Mutating a nanobody against the mRNA interferase HicA

The target, HicA from Sphingobacteriaceae: MRSFTPKEIIAVLLANGFVLTRSKGSHQIFANAEKGLKTVVPMHHKDLKKGTLHSILKQADIDPDTL

The starting nanobody: EVQLLESGGGLVQAGDSLRLSCAASGRTFSRFTMGWFRQAPGKEREFVAAISRSGGSTYYADSVKGRFTISRDNAKNTVYLQMNSLKPEDTAIYYCAAAYRATPSGVYIAEAYIYWGQGTQVTVSS

Computed backbone of the complex, before any changes:
Amino acid sequence: MRSFTPKEIIAVLLANGFVLTRSKGSHQIFANAEKGLKTVVPMHHKDLKKGTLHSILKQADIDPDTL
Amino acid sequence: EVQLLESGGGLVQAGDSLRLSCAASGRTFSRFTMGWFRQAPGKEREFVAAISRSGGSTYYADSVKGRFTISRDNAKNTVYLQMNSLKPEDTAIYYCAAAYRATPSGVYIAEAYIYWGQGTQVTVSS
């Protein structure tokens, strides 16, 4: 799995039915009401650390192998 | 990474047809929902058409339904936009874009597309 910036992973979330529901500090909370899922994206301009990226995708029920 | 390259644009008269192509290189093309967007001078980029990863579902803006047809050939890593009955209001730069996997609601959202081509100009004179 390649590196992703916050903007890039947000594109993946939007493509998968997630919408921004709340911002708190430097974090944005995305939800998919149909699936009952939420995930949190830290907002900065650098690539997400691999652990953070994996956590975002797991919470969103997105298979990393599709990226 | 994926690189997208549009081609087939040009200057045509109202009523003419054009076929745009978008060649993809890099990661596996079949993993992507593909879309076409366009941008006229002074306007925001707008959705034109999208096609699911398998080609089984297609989506169109109301302004192009019945005139434009999106298709894809996964063996050739290429997506196409057949544009018939062109009108002056279709004049724009046309962009090819890729999203990993998109739900039906996601295909219309430009911010859901992670890879973008540089665009090809289509000009329709009256």
């Amino acid at each position: 799995m390649r590196s992703f910036t916050p903007k890039e992973i947000i594109a993946v979330l939007l493509a998968n039915g997630f919408v921004l529901t709340r911002s708190k500090g430097s974090h944005q909370i995305f939800a998919n009401a149909e699936k009952g899922l939420k995930t949190v994206v830290p907002m900065h301009h650098k690539d997400l650390k691999k652990g953070t990226l994996h956590s975002i995708l797991k919470q969103a029920d997105i298979d990393p192998d599709t990226l | 990474e994926v690189q997208l390259l549009e081609s087939g644009g040009g200057l045509v008269q109202a009523g003419d047809s054009l076929r745009l192509s978008c060649a993809a290189s890099g990661r596996t093309f079949s993993r992507f929902t593909m879309g076409w967007f366009r941008q006229a001078p002074g306007k925001e980029r707008e959705f034109v058409a999208a096609i699911s990863r398998s080609g089984g579902s297609t989506y169109y803006a109301d302004s192009v339904k019945g005139r434009f047809t999106i298709s894809r050939d996964n063996a050739k890593n290429t997506v196409y936009l057949q544009m018939n009955s062109l009108k002056p209001e279709d004049t724009a730069i046309y962009y090819c874009a890729a999203a990993y996997r998109a739900t039906p609601s996601g295909v219309y959202i430009a911010e859901a597309y992670i890879y973008w081509g540089q665009g090809t100009q289509v000009t329709v004179s009256s």

The site on HicA combines helical residues E8, A11, V12, L14, A15, N16 and T66 with loop residues R2, F4, G17 and L67. The nanobody meets it mainly through CDR3. Numbering runs sequentially along each chain, without an antibody numbering scheme.

All structures are models, and every effect on binding is predicted from them rather than measured. Each variant is made from, and compared with, the best design so far, called the template.

1. Q: What does R27->H/A102->I do?

A: Predicted binding is reduced. In the template, CDR1's R27 hydrogen-bonds to the backbone of target L67, and CDR3's A102 rests against target A15. Histidine may lack the reach, or isoleucine may crowd the helix, but the variant has no reliable pose to check.

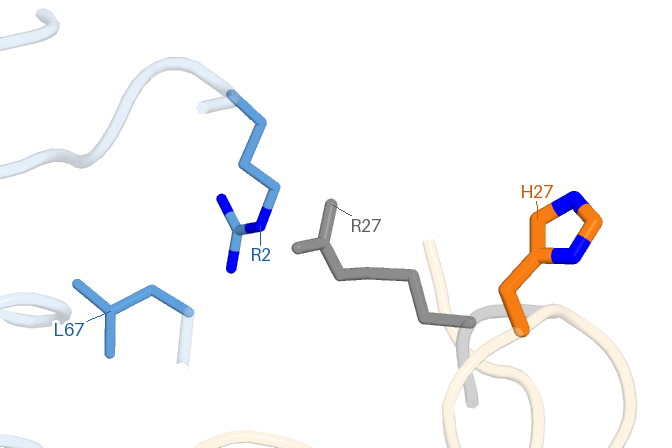
R27->H overlaid on the template's pose near target R2 and L67, with the old side chain gray, the new one orange and target residues blue. The close-ups each come from a single predicted structure, whose polar contacts are dashed; only those that persist from model to model count as bonds in the text.

2. Q: How does R101->P/I114->V fare in CDR3?

A: Predicted affinity increases, and this becomes the template. R101 makes a backbone hydrogen bond to target N16 but sits near the like-charged K35; proline only grazes A15, N16 and T66. Valine trades I114's packing against target F4 and E8 for light contact with R2, E8 and A11. The binder's R27 also loses its hydrogen bond. Less repulsion and a stiffer loop could outweigh these losses, though neither mutation is tested alone.

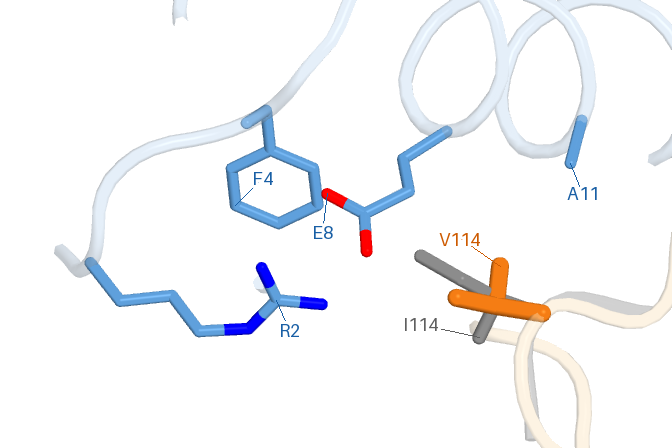
I114->V beside target R2, F4, E8 and A11.

3. Q: What about A112->I/V114->P?

A: Predicted affinity is much lower, with no dependable pose. CDR3's A112 nestles against target L14 and A15, where isoleucine may not fit. Replacing the lightly touching V114 with proline could also distort the loop.

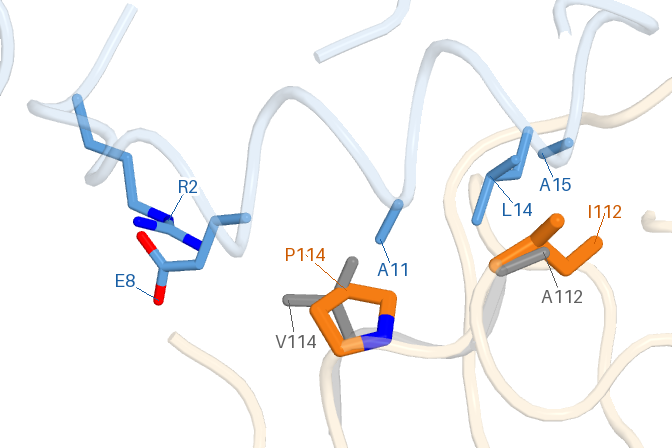
A112->I/V114->P on the template's pose, with target E8, A11, L14 and A15.

4. Q: What happens with E111->W?

A: It underperforms badly in silico. CDR3's E111 only brushes target A11 and L14. Tryptophan might seem a natural partner for them, but no convincing complex emerges, perhaps because the ring is too bulky.

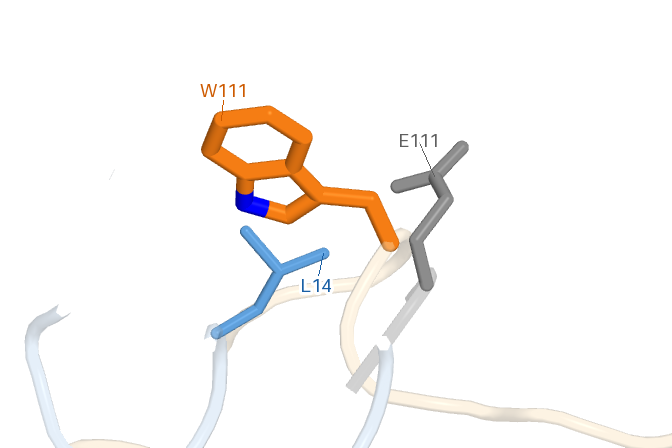
E111->W near target L14.

5. Q: How does P101->A/V114->L compare?

A: Predicted binding is greatly reduced, and the pose is uncertain. Both template residues touch HicA only lightly. Alanine frees the backbone and leucine adds bulk, but this pair cannot separate the two effects.

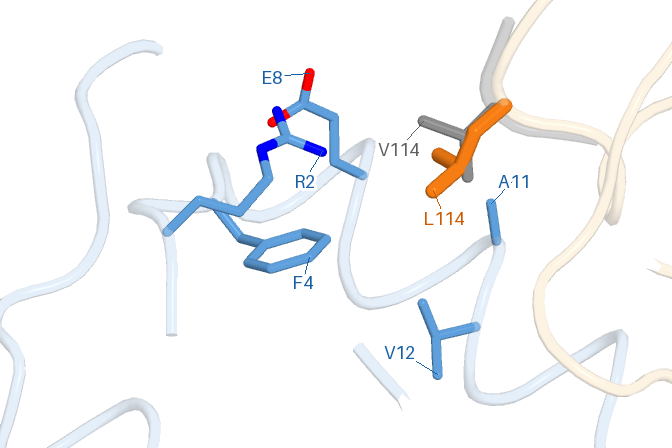
V114->L among target R2, F4, E8, A11 and V12.

6. Q: What follows from R31->T/V114->E?

A: Predicted affinity decreases sharply, and the binder finds no settled position. CDR1's R31 hydrogen-bonds to the backbone of target D65 and L67, probably beyond threonine's reach. Glutamate at 114 would also bring negative charge close to target E8.

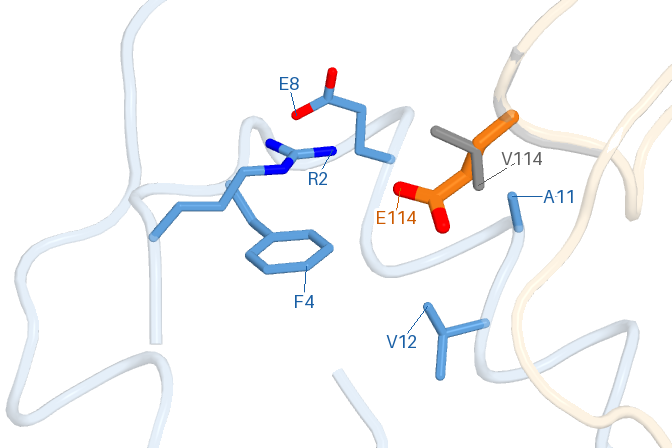
V114->E on the template's pose, near target R2, F4, E8 and A11.

7. Q: And P101->D/Y115->N?

A: The pair falls far below the template in silico, without a trustworthy pose. CDR3's Y115 hydrogen-bonds to target R2, a gap asparagine may not span. Aspartate also removes proline's backbone constraint beside target A15, N16 and T66.

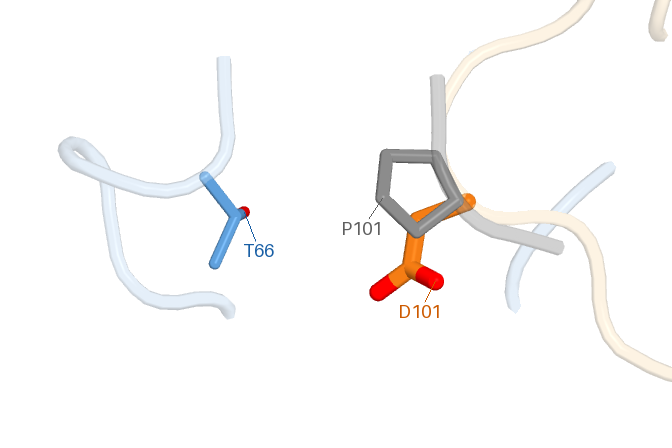
P101->D near target T66.

8. Q: What does F32->L do in CDR1?

A: Predicted affinity drops steeply, and no clear pose remains. F32 has no consistent contact with HicA, so contacts do not explain this. Its ring may support the binder's own loops.

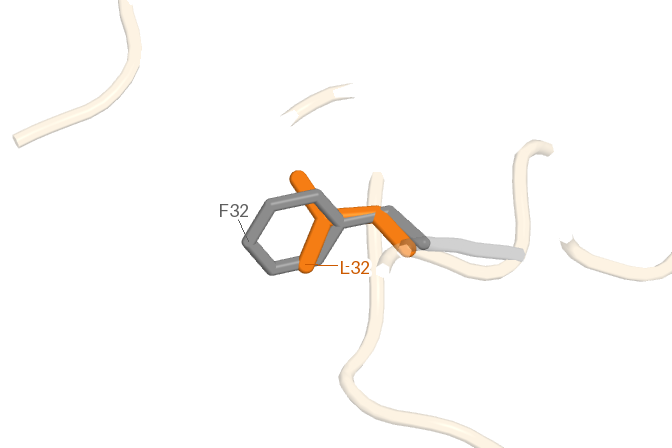
F32->L, with no target residue close enough to be drawn.

9. Q: How does P101->V/E111->F turn out?

A: Predicted binding is heavily reduced, and the placement is unreliable. Valine replaces the proline bordering target T66, while phenylalanine puts another aromatic ring near target A11 and L14. The result echoes E111->W, though either mutation could be responsible.

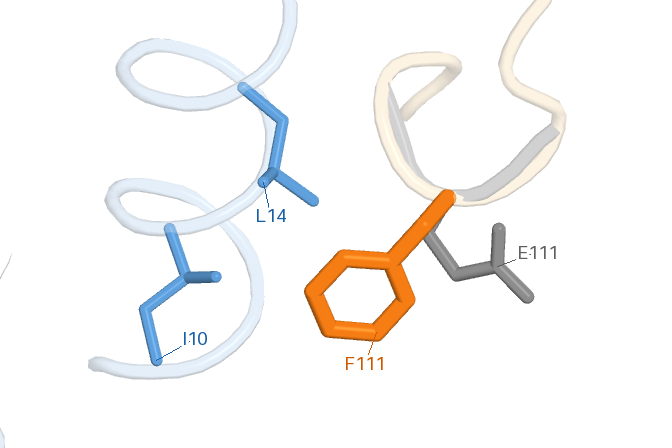
E111->F on the template's pose, beside target I10 and L14.

10. Q: What is the effect of Y100->M/P101->D?

A: The variant underperforms by a wide margin in silico and lacks a credible pose. CDR3's Y100 lies against a hydrophobic patch of target F4, V12 and L67. Methionine is hydrophobic but has no flat ring, and the neighboring proline is lost too.

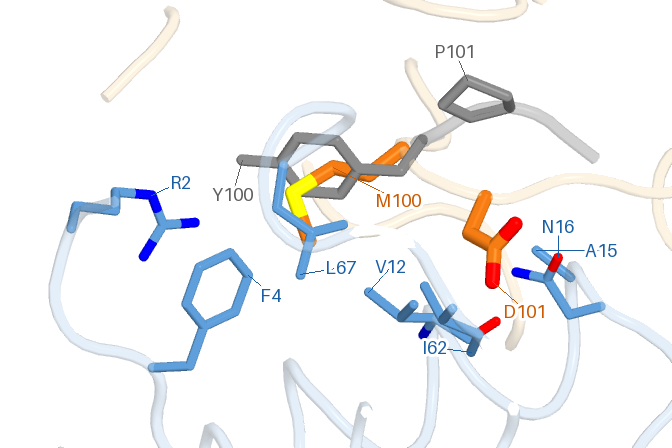
Y100->M/P101->D on the template's pose, with target F4, V12, N16 and L67.

11. Q: What does V114->L do alone?

A: Predicted binding is essentially unchanged, so the template keeps valine. Leucine presses against target E8 and A11, which valine only skims, yet gains nothing evident. This suggests that variant 5 suffers from P101->A, alone or in combination.

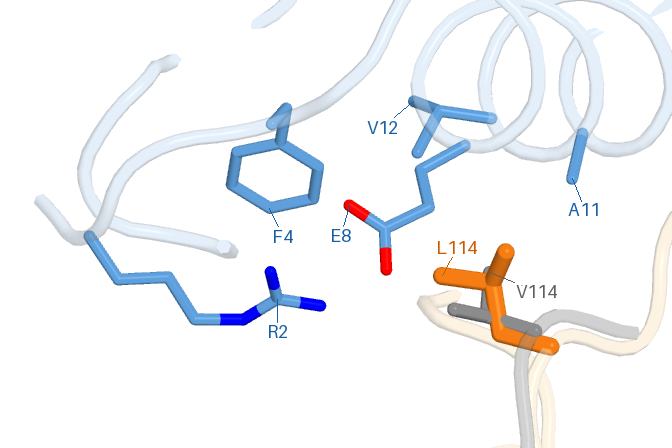
V114->L beside target R2, F4, E8, A11 and V12.

12. Q: Where does Y100->R/Y113->I land?

A: Predicted affinity is far lower, with no well-defined complex. Arginine would put charge on the target's F4, V12 and L67 patch, close to R2. CDR3's Y113 makes no lasting target contact, so any effect there may be indirect.

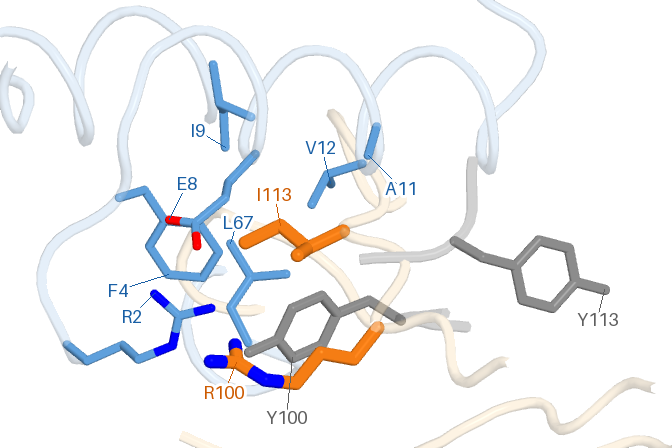
Y100->R/Y113->I on the template's pose, near target R2, F4, V12 and L67.

13. Q: What about Y100->N?

A: Predicted affinity decreases greatly, and the pose becomes doubtful. This single mutation isolates the tyrosine's importance. Small, polar asparagine presumably cannot cover target F4, V12 and L67 as the ring does.

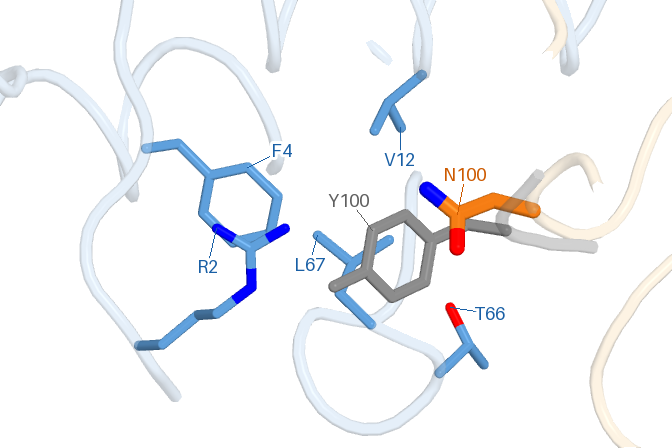
Y100->N facing target F4, V12 and L67.

14. Q: How does Y100->G/P101->G perform?

A: It strongly underperforms in silico, yielding no reliable arrangement. The glycines remove both the ring on the target's hydrophobic patch and the proline beside it, probably leaving CDR3 less well packed and more flexible.

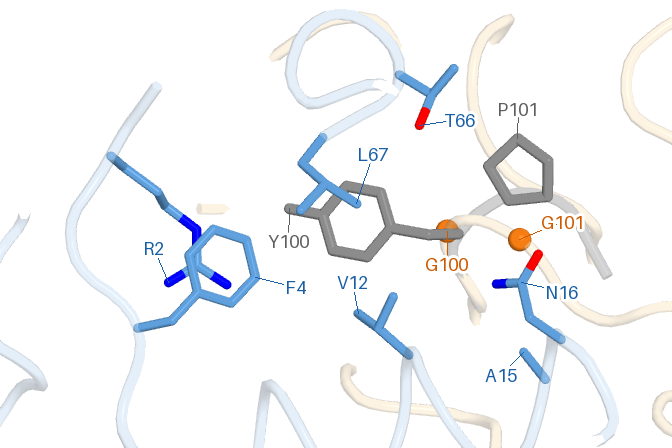
Y100->G/P101->G on the template's pose, with target F4, V12, T66 and L67.

15. Q: What comes of E111->D?

A: Predicted binding is improved, and D111 joins the template. Aspartate brushes target A11 and L14 just as glutamate does, so contacts leave the gain unexplained. A shorter side chain may simply fit better, consistent with the poor showing of large rings here.

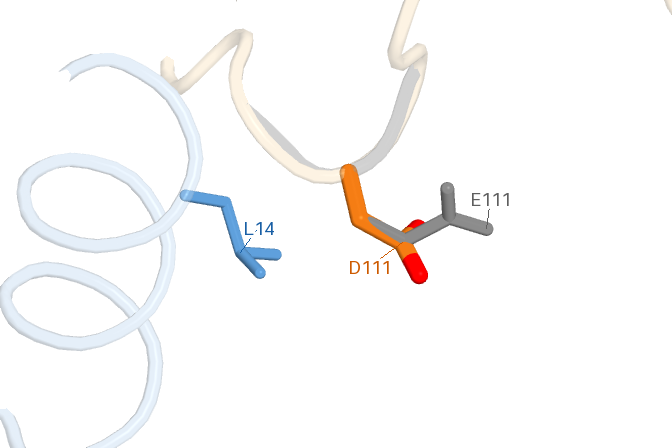
E111->D near target L14.

16. Q: What does A102->N/T103->P do?

A: Predicted affinity is much lower, and the pose cannot be trusted. A102 sits against target A15, while CDR3's T103 hydrogen-bonds to the A15 backbone and leans on N16. Proline has neither a backbone NH nor a hydroxyl to donate, and asparagine may crowd A15. Either could matter.

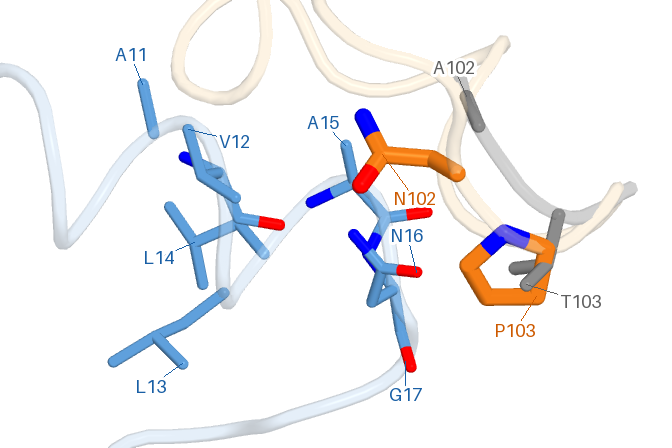
A102->N/T103->P on the template's pose, near target A15, N16 and G17.

17. Q: And A112->D?

A: Predicted binding is severely reduced, leaving no convincing pose. Aspartate would push a larger, charged group against target L14 and A15, where alanine's methyl sits. Together with variant 3, this suggests a tight, nonpolar spot.

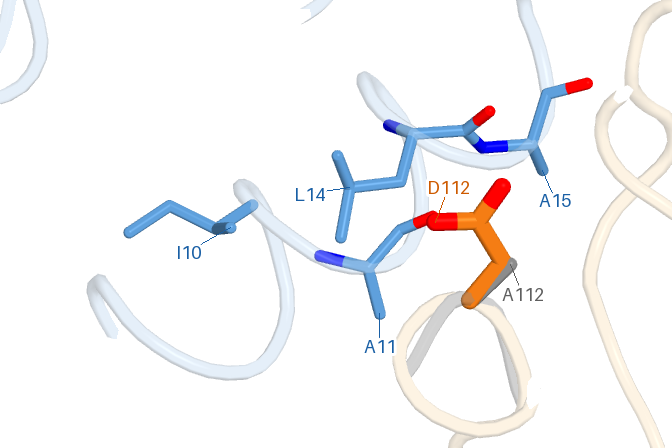
A112->D beside target A11, L14 and A15.

18. Q: How does R27->E/R31->N fare in CDR1?

A: It outperforms the template in silico and is carried forward. In the current template, R27 again hydrogen-bonds to the target's L67 backbone, but lies near the like-charged R2. E27 forms a salt bridge with R2 instead. N31 gives up R31's hydrogen bonds to target D65 and L67 and has no steady contact. Turning repulsion into attraction is a plausible cause, although the mutations are only tested together.

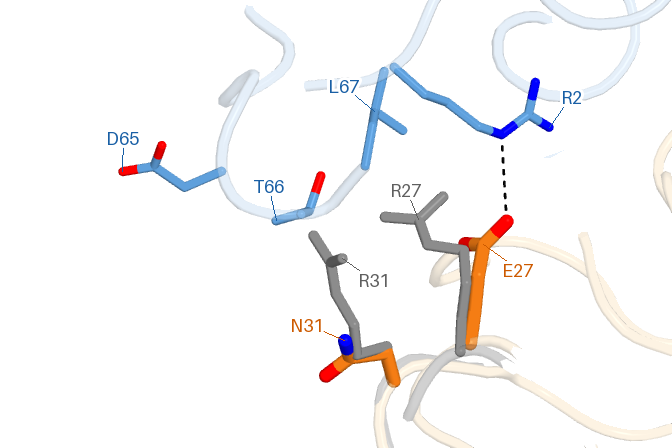
R27->E/R31->N with target R2, D65, T66 and L67.

The best design overall carries R27->E/R31->N/R101->P/E111->D/I114->V. Its predicted binding is greatly improved over the start, and its interface is modelled with confidence.

The final sequence: EVQLLESGGGLVQAGDSLRLSCAASGETFSNFTMGWFRQAPGKEREFVAAISRSGGSTYYADSVKGRFTISRDNAKNTVYLQMNSLKPEDTAIYYCAAAYPATPSGVYIADAYVYWGQGTQVTVSS

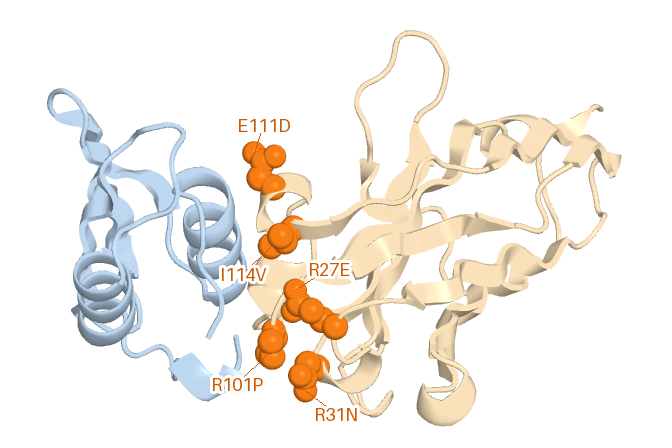
The final complex, with the target pale blue, the binder pale orange and side chains that differ from the start as orange spheres.

So what does HicA want from a binder? The predictions favor an aromatic side chain on the target's F4, V12 and L67 patch. Binder Y100 fills that role, and every variant replacing it does far worse. Along the target helix, they favor small residues: binder A112 against L14 and A15, and A102 against A15, with T103 hydrogen-bonding to the A15 backbone.

Target R2 is the polar hub, taking a salt bridge from binder E27 and hydrogen bonds from Y100 and Y115 in the final model. Proline is favored at binder 101, against target T66, although it is only ever changed alongside another residue. Binder 111 does best with a short aspartate, and 114 accepts valine or leucine beside target E8.

The predictions argue against large rings at binder 111, charge or probably bulk at 112, and shrinking F32, even though it makes no steady target contact. More tentatively, they disfavor proline at 103 or 114, and positive charge near target R2 and K35.